Antibody Fv design against an antibiotic biosynthesis monooxygenase

The target was an antibiotic biosynthesis monooxygenase from a candidate division Zixibacteria bacterium, possibly one domain of the full protein. The site covered a helical stretch rich in charged residues and a neighboring strand with hydrophobic side chains. All structures and binding effects described here were computed, not measured.

Target sequence: MMIPIIIRHKVNDYTSWKTEFDAFAETRKSSGEKSYRILHPSTDPNDLVLLFEWESTEKAETFLRSPELKAAMERAGVAEEPQVEFFKQVDFGKV

Starting Fv: VH: EVQLQESGPSLVKPSQTLSLTCSVTGDTESVDGLSWIRKFPGNKLEYMGYISDEGLTDYHPSLKSRISITRDTSKNQHYLQLSSVTTEDTATYYCANELFNYWGEGTLVTVSA VL: DIVLTQSPATLSVTPGDSVSLSCRASQSRSQMFHWYQQKSHESPRLLIKYASESTSGIPSRFSGSGSGTDFTLSINSVETEDFGMYFCQQSRFYLVTFGGGTKLEIK

In silico complex, binder last:
Amino acid sequence: MMIPIIIRHKVNDYTSWKTEFDAFAETRKSSGEKSYRILHPSTDPNDLVLLFEWESTEKAETFLRSPELKAAMERAGVAEEPQVEFFKQVDFGKV
Amino acid sequence: EVQLQESGPSLVKPSQTLSLTCSVTGDTESVDGLSWIRKFPGNKLEYMGYISDEGLTDYHPSLKSRISITRDTSKNQHYLQLSSVTTEDTATYYCANELFNYWGEGTLVTVSA
Amino acid sequence: DIVLTQSPATLSVTPGDSVSLSCRASQSRSQMFHWYQQKSHESPRLLIKYASESTSGIPSRFSGSGSGTDFTLSINSVETEDFGMYFCQQSRFYLVTFGGGTKLEIK
Repeated sequence: MMIPIIIRHKVNDYTSWKTEFDAFAETRKSSGEKSYRILHPSTDPNDLVLLFEWESTEKAETFLRSPELKAAMERAGVAEEPQVEFFKQVDFGKV
Repeated sequence: EVQLQESGPSLVKPSQTLSLTCSVTGDTESVDGLSWIRKFPGNKLEYMGYISDEGLTDYHPSLKSRISITRDTSKNQHYLQLSSVTTEDTATYYCANELFNYWGEGTLVTVSA
Repeated sequence: DIVLTQSPATLSVTPGDSVSLSCRASQSRSQMFHWYQQKSHESPRLLIKYASESTSGIPSRFSGSGSGTDFTLSINSVETEDFGMYFCQQSRFYLVTFGGGTKLEIK
């Protein structure tokens, strides 16, 4: 059963951040990530909203607390402490 | 099932280094990173820091200059060192896994002249 | 950075009473919020994870609720084995904070 997670933070430069985000992909996968989507407001391309699907809440908490993630965020130029929220999916549809 | 057990001296003199061992037995693969927590006489809990499965550490900022957490994976042991102790470091010390769902029994360490 | 304030500090009750223990966070939006029980001469035990999820082996009389900054642990019909300390705890990335605790004692 997958858990939707939203993470929001600003970055100093999207291109530099994305390079580091991609380099961290195997660590995220082994930590339980199943998918991601990256969004930003049309007015600010450095204000990132990350939509994740994660294997479980416990695996997500372990990953989010790790010093490895802290170091990766520092290298990637994350400009502020991320906001994190776990969700339950209550509906889904295609039109 | 996993067991965590703290060991070390129960009495330490001021200015000395407090040294504790956490031994992990049973289902050792159920223990990922390992944390140290202490409980002061007044029932206040303080997270001290942890060491990840890959050996990286993170420490509470108030302890960063005095604390060292290390491990020996061949022995399934983790170690806490806290230097320059004072009577304010008197507490029951626990080890626990990263998500705090497995705790050791705790060991009381008294810092006294 | 995040302070968890538990209230009341001490709660005196008769077995059979139903009670609520409060934990207030100084900043909102932590979903990684947990409750622990610690009886005399024992180590802490995880009761409720992620604000409202029960853990294996915990009696159904324990429940959790809340979001944002305000979280509650409820005990329906307190039993004599429930007396002891109760702590809330949050994680926000590498930041871990425990509350000051509530002592549940016999009246």

Numbering is sequential along each chain. Binder residues are marked VH or VL, and unmarked residues belong to the target. Each variant was made from the best design so far and compared with it.

The first variant, VH Glu98Asp/VL Met32Leu, showed a predicted gain in affinity. In CDR-H3, the shorter VH Asp98 hydrogen-bonded to Thr62, where the glutamate had only packed, and kept the backbone hydrogen bond to Arg65. In CDR-L1, VL Leu32 stayed against Glu61 and Phe86 but no longer reached Leu64. The new hydrogen bond may explain the gain, though neither mutation was tested alone. Both were carried forward.

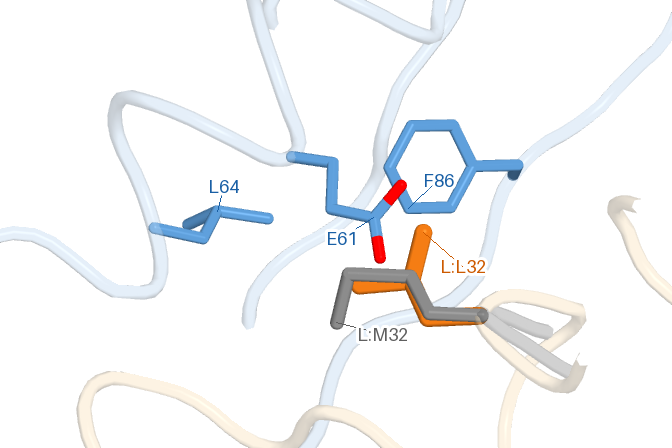
VL Met32Leu beside Glu61, Leu64 and Phe86, with the old side chain gray, the new one orange and target residues blue. In every panel, a dashed line is a polar contact in that particular model; the text counts only contacts that most of the models share.

The VL Gln31Thr/Tyr50Arg pair reduced predicted affinity. VL Thr31 lost the glutamine's hydrogen bond to the Phe86 backbone and hardly reached that residue. In CDR-L2, VL Arg50 formed salt bridges with Glu58 and Glu61 in place of the tyrosine's packing and hydrogen bond, while VL His34 and VL Ser91 lost their hydrogen bonds to Glu61. Complementary charge apparently did not make up for these losses.

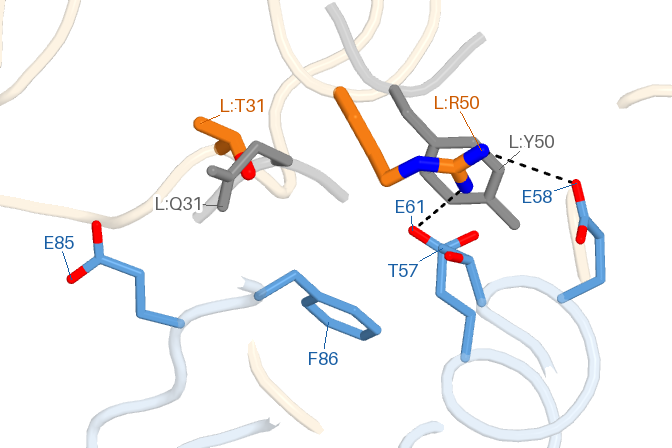
VL Tyr50Arg and VL Gln31Thr with Thr57, Glu58, Glu61, Glu85 and Phe86.

Under VH Tyr50Glu/VL Ser30Asn, computed affinity held steady. In CDR-H2, VH Glu50 exchanged packing on Arg65 for a salt bridge and still touched Pro67, perhaps an even trade. VL position 30 only grazed Val84 with either side chain. The pair was not kept.

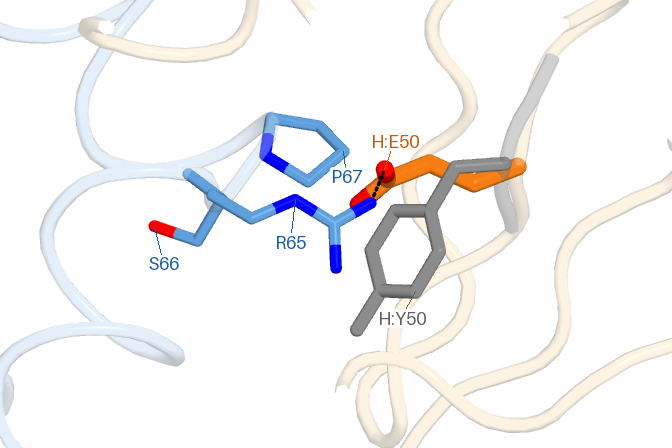
VH Tyr50Glu near Arg65, Ser66 and Pro67.

With VH Thr57Ala/VL Tyr94Trp, association was predicted to be favored over the best design so far. In CDR-L3, the tyrosine had packed only on Lys70. VL Trp94 lay against Arg65, Leu69, Lys70 and Met73 and made a backbone-to-backbone hydrogen bond with Leu64, while VL Phe93 gained Ile7 and Gln83. VL Ser91 lost its contacts with Glu61. A broad indole suits such long, partly nonpolar side chains and was the likelier contributor, as VH position 57 remained marginal. Both mutations were kept.

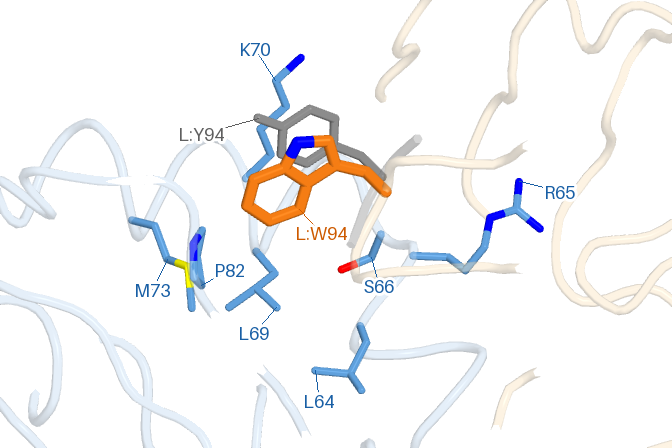
VL Tyr94Trp among Leu64, Arg65, Ser66, Leu69, Lys70, Met73 and Pro82.

VH Ser52Thr/Leu99Ile was predicted to be highly detrimental to binding. VH Thr52 lost the serine's hydrogen bond to Glu68, and VH Glu54 came close to that like charge. VH Ile99 gave up the leucine's packing on Glu58 and Glu61, merely brushing Thr62 and Arg65. Both mutations added a branch next to the backbone, which may have fitted poorly against the helical surface.

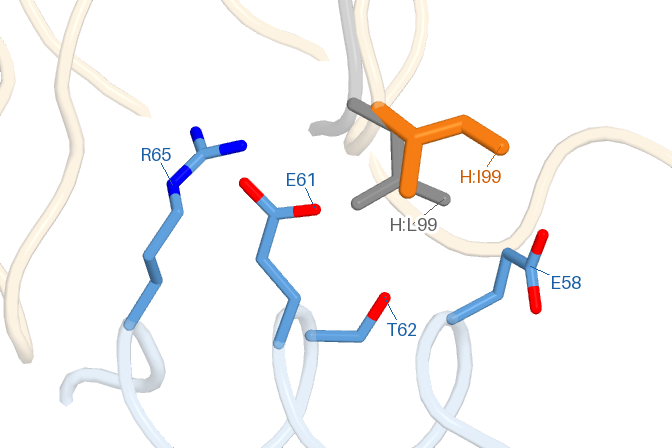
VH Leu99Ile with Glu58, Glu61, Thr62 and Arg65.

VL Gln31Ile/Ala51Val improved modelled binding. VL Ile31 packed on Phe86, as the glutamine had, and VL Ser91 regained its hydrogen bond to Glu61. VL position 51 had no lasting target contact before or after. A nonpolar side chain plausibly suited the Phe86 ring better, although the contacts changed little. This pair became part of the best design so far.

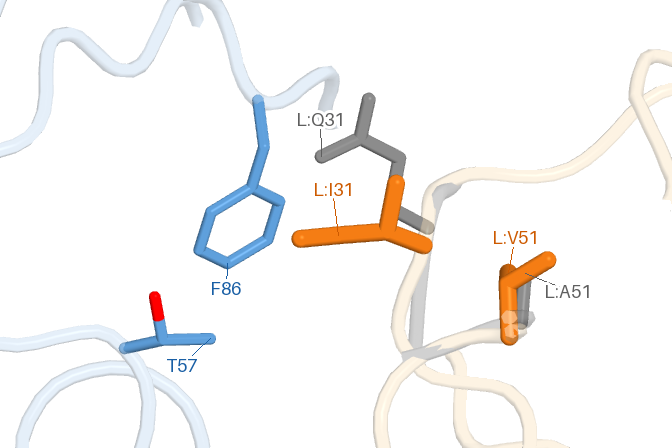
VL Gln31Ile and VL Ala51Val near Thr57 and Phe86.

The binder carrying VH Phe100Leu/VL Arg29His showed no real change in predicted affinity and was set aside. VH Leu100 retained little of the ring's packing on Arg65, suggesting that this contact mattered only modestly. VL position 29 stayed clear of the target.

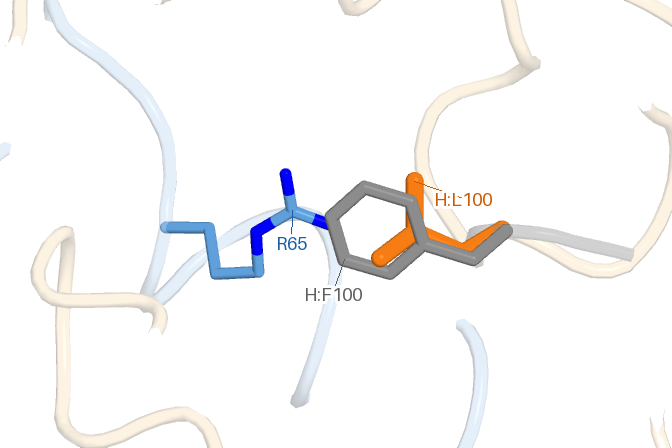
VH Phe100Leu beside Arg65.

The VH Thr28Ser/VL Arg92Leu combination was neutral for computed affinity and was not adopted. VL Leu92 gave up the arginine's salt bridge to Glu81 and packed on Val84, so hydrophobic contact may have offset the lost charge pair. VH position 28 made no steady contact either way.

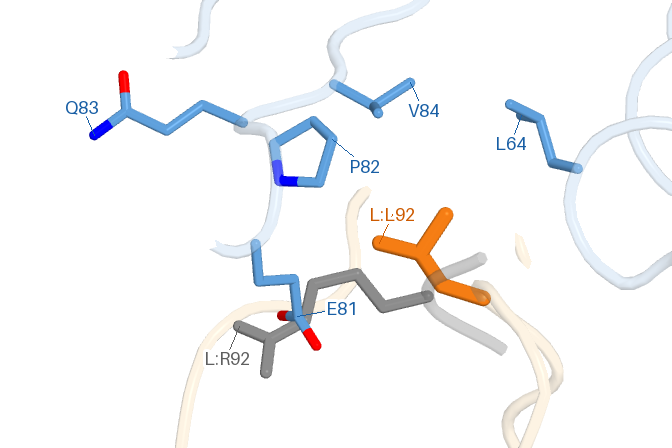
VL Arg92Leu with Leu64, Glu81, Pro82, Gln83 and Val84.

Under VH Glu29Val/VL Phe93Leu, predicted affinity went down. VL Phe93 had packed across Ile7, Leu64, Leu69, Pro82, Gln83 and Val84, whereas the leucine reached only Glu81, Pro82 and Val84. VL Trp94 also swapped its backbone hydrogen bond with Leu64 for one to the Ser66 backbone. Since VH position 29 lay away from the target, poorer filling of this hydrophobic patch was the probable cause.

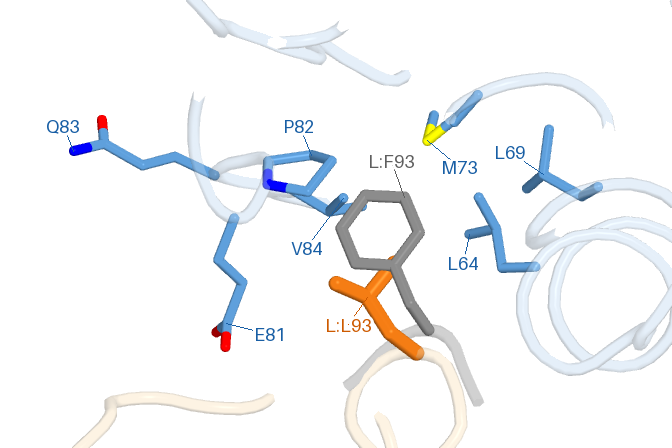
VL Phe93Leu with Leu64, Leu69, Met73 and Glu81 through Val84.

For VL Leu32Met/Phe93Leu, association was disfavored in the model. The restored VL Met32 touched Glu61 and Phe86, just as the leucine had, but VL Leu93 packed only on Pro82. This repeat with a different partner strengthened the inference that leucine was a poor replacement for the ring.

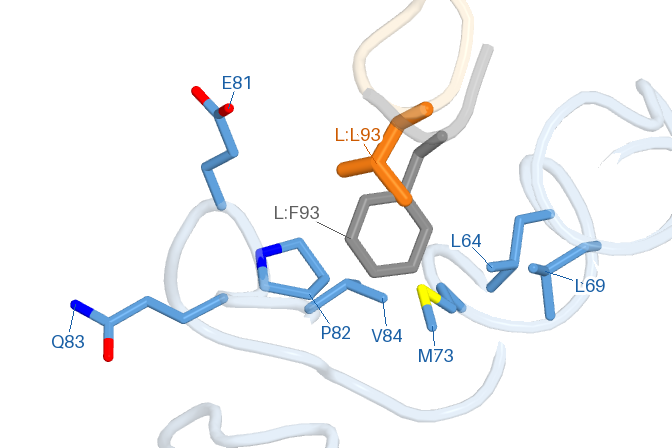
VL Phe93Leu in this variant, with Leu64, Leu69, Met73 and Glu81 through Val84.

VL Arg92Leu/Phe93Met was predicted to be neutral for binding and was not retained. VL Leu92 again traded Glu81 for Val84, and VL Met93 packed on Leu64 and Pro82. The flexible methionine kept a Leu64 contact that both VL Leu93 variants lacked, which may have helped. Still, much packing disappeared, and the contacts did not fully explain the tolerance.

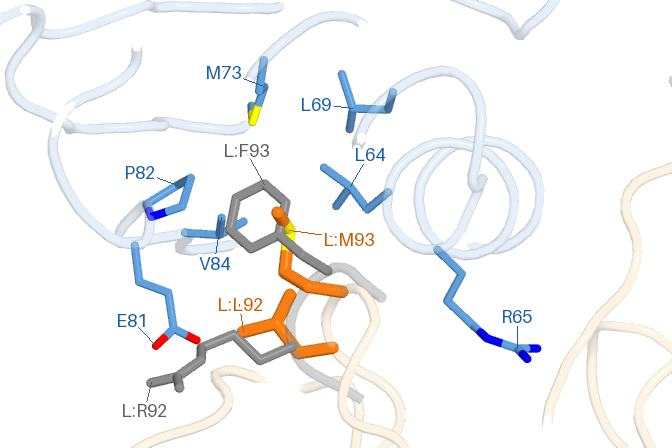
VL Phe93Met and VL Arg92Leu with Leu64, Arg65, Leu69, Met73, Glu81, Pro82 and Val84.

VH Leu56His/Ala57Trp reduced modelled binding. The leucine had covered Pro67 and Glu68. VH His56 hydrogen-bonded to Glu68 but left Pro67, as did VH Ser52, and the bulky VH Trp57 scarcely touched the proline. The new polar contact may have been worth less than the nonpolar cover it replaced.

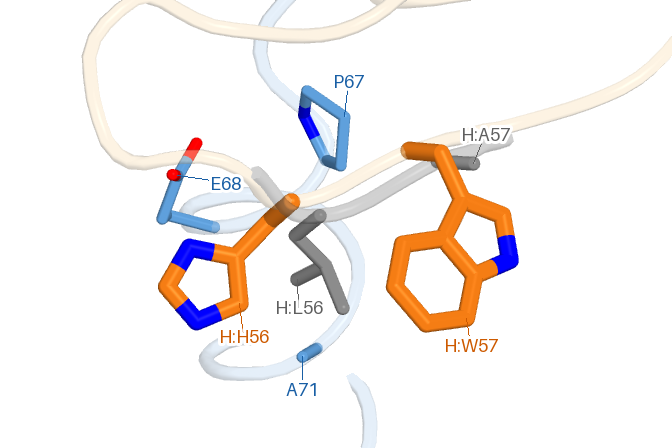
VH Leu56His and VH Ala57Trp near Pro67, Glu68 and Ala71.

The binder carrying VH Leu56His/VL Ser91Asn showed a predicted loss of affinity. VH His56 again gained a hydrogen bond to Glu68 and lost Pro67. VL Asn91 still hydrogen-bonded to Glu61, but it and VL Val96 no longer packed on Arg65. The shared histidine was a likely culprit in both variants, although it was never isolated.

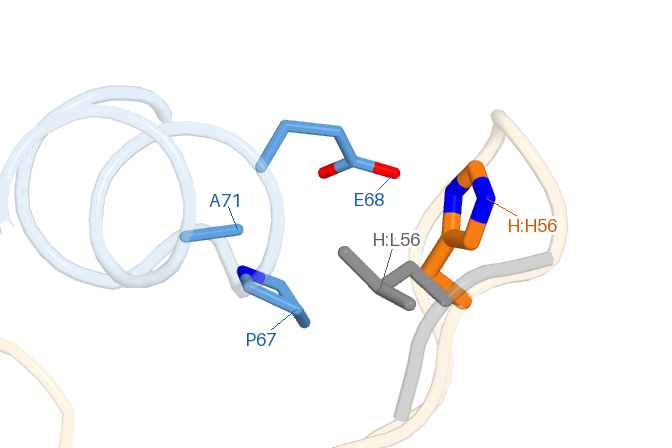
VH Leu56His with Pro67, Glu68 and Ala71.

The VH Gly55Pro/Leu99Tyr pair lowered computed affinity. VH Tyr99 kept the leucine's contact with Glu58 but lost Glu61, and the hydrogen bonds from VH Asp98 to Thr62 and VH Tyr47 to Arg65 disappeared. VH Pro55 lost the glycine's faint touch on Glu68, while VH Glu54 moved against that like charge. The larger ring may have displaced CDR-H3, or the proline may have distorted CDR-H2.

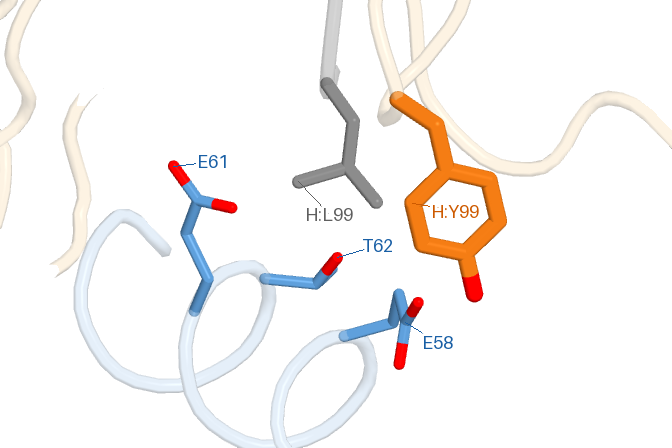
VH Leu99Tyr with Glu58, Glu61 and Thr62.

Under VH Gly55Arg/VL Arg29His, predicted affinity was essentially unchanged. Neither new side chain settled on the target, and VH Arg55 formed no salt bridge with Glu68. The pair was not kept.

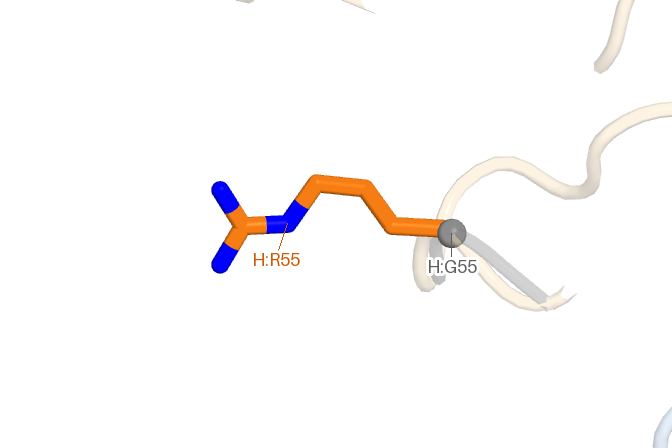
VH Gly55Arg, with no target residue close enough to be drawn.

The best design overall carried VH Thr57Ala/Glu98Asp and VL Gln31Ile/Met32Leu/Ala51Val/Tyr94Trp. It was predicted to bind far better than the starting Fv, with a confidently modelled interface.

Final Fv: VH: EVQLQESGPSLVKPSQTLSLTCSVTGDTESVDGLSWIRKFPGNKLEYMGYISDEGLADYHPSLKSRISITRDTSKNQHYLQLSSVTTEDTATYYCANDLFNYWGEGTLVTVSA VL: DIVLTQSPATLSVTPGDSVSLSCRASQSRSILFHWYQQKSHESPRLLIKYVSESTSGIPSRFSGSGSGTDFTLSINSVETEDFGMYFCQQSRFWLVTFGGGTKLEIK

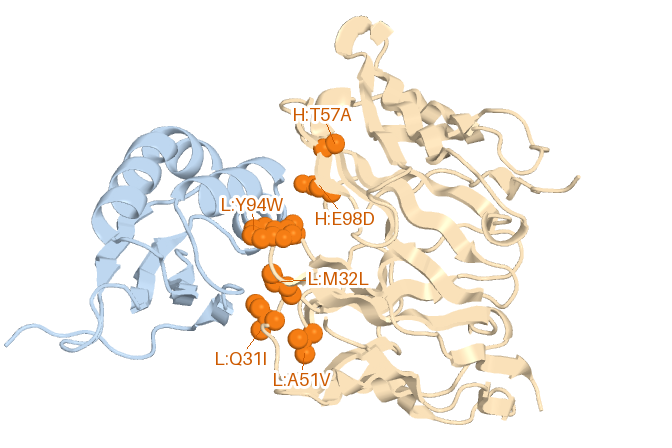
The final complex, with the target pale blue, the binder pale orange and side chains that differ from the start as orange spheres.

For this target, the predictions favored large hydrophobic side chains in CDR-L3: tryptophan at VL 94 against Arg65, Leu69, Lys70 and Met73, and phenylalanine at VL 93 between the helical stretch and the strand, where methionine was tolerated alongside VL Leu92. They also favored aliphatic residues at VL 31 and 32 on Phe86, and leucine both at VH 56 over Pro67 and at VH 99 against Glu58 and Glu61. The preferred polar contacts were hydrogen bonds from VH Asp98 to Thr62, VH Ser52 to Glu68, and VL His34, Tyr50 and Ser91 to Glu61.

Because mutations came in pairs, these preferences remained inferences. The predictions argued against leucine at VL 93, histidine at VH 56, isoleucine or tyrosine at VH 99, and crowding Glu68 with a like charge. Trading aromatic packing for salt bridges at VH 50 or VL 50 brought no predicted gain.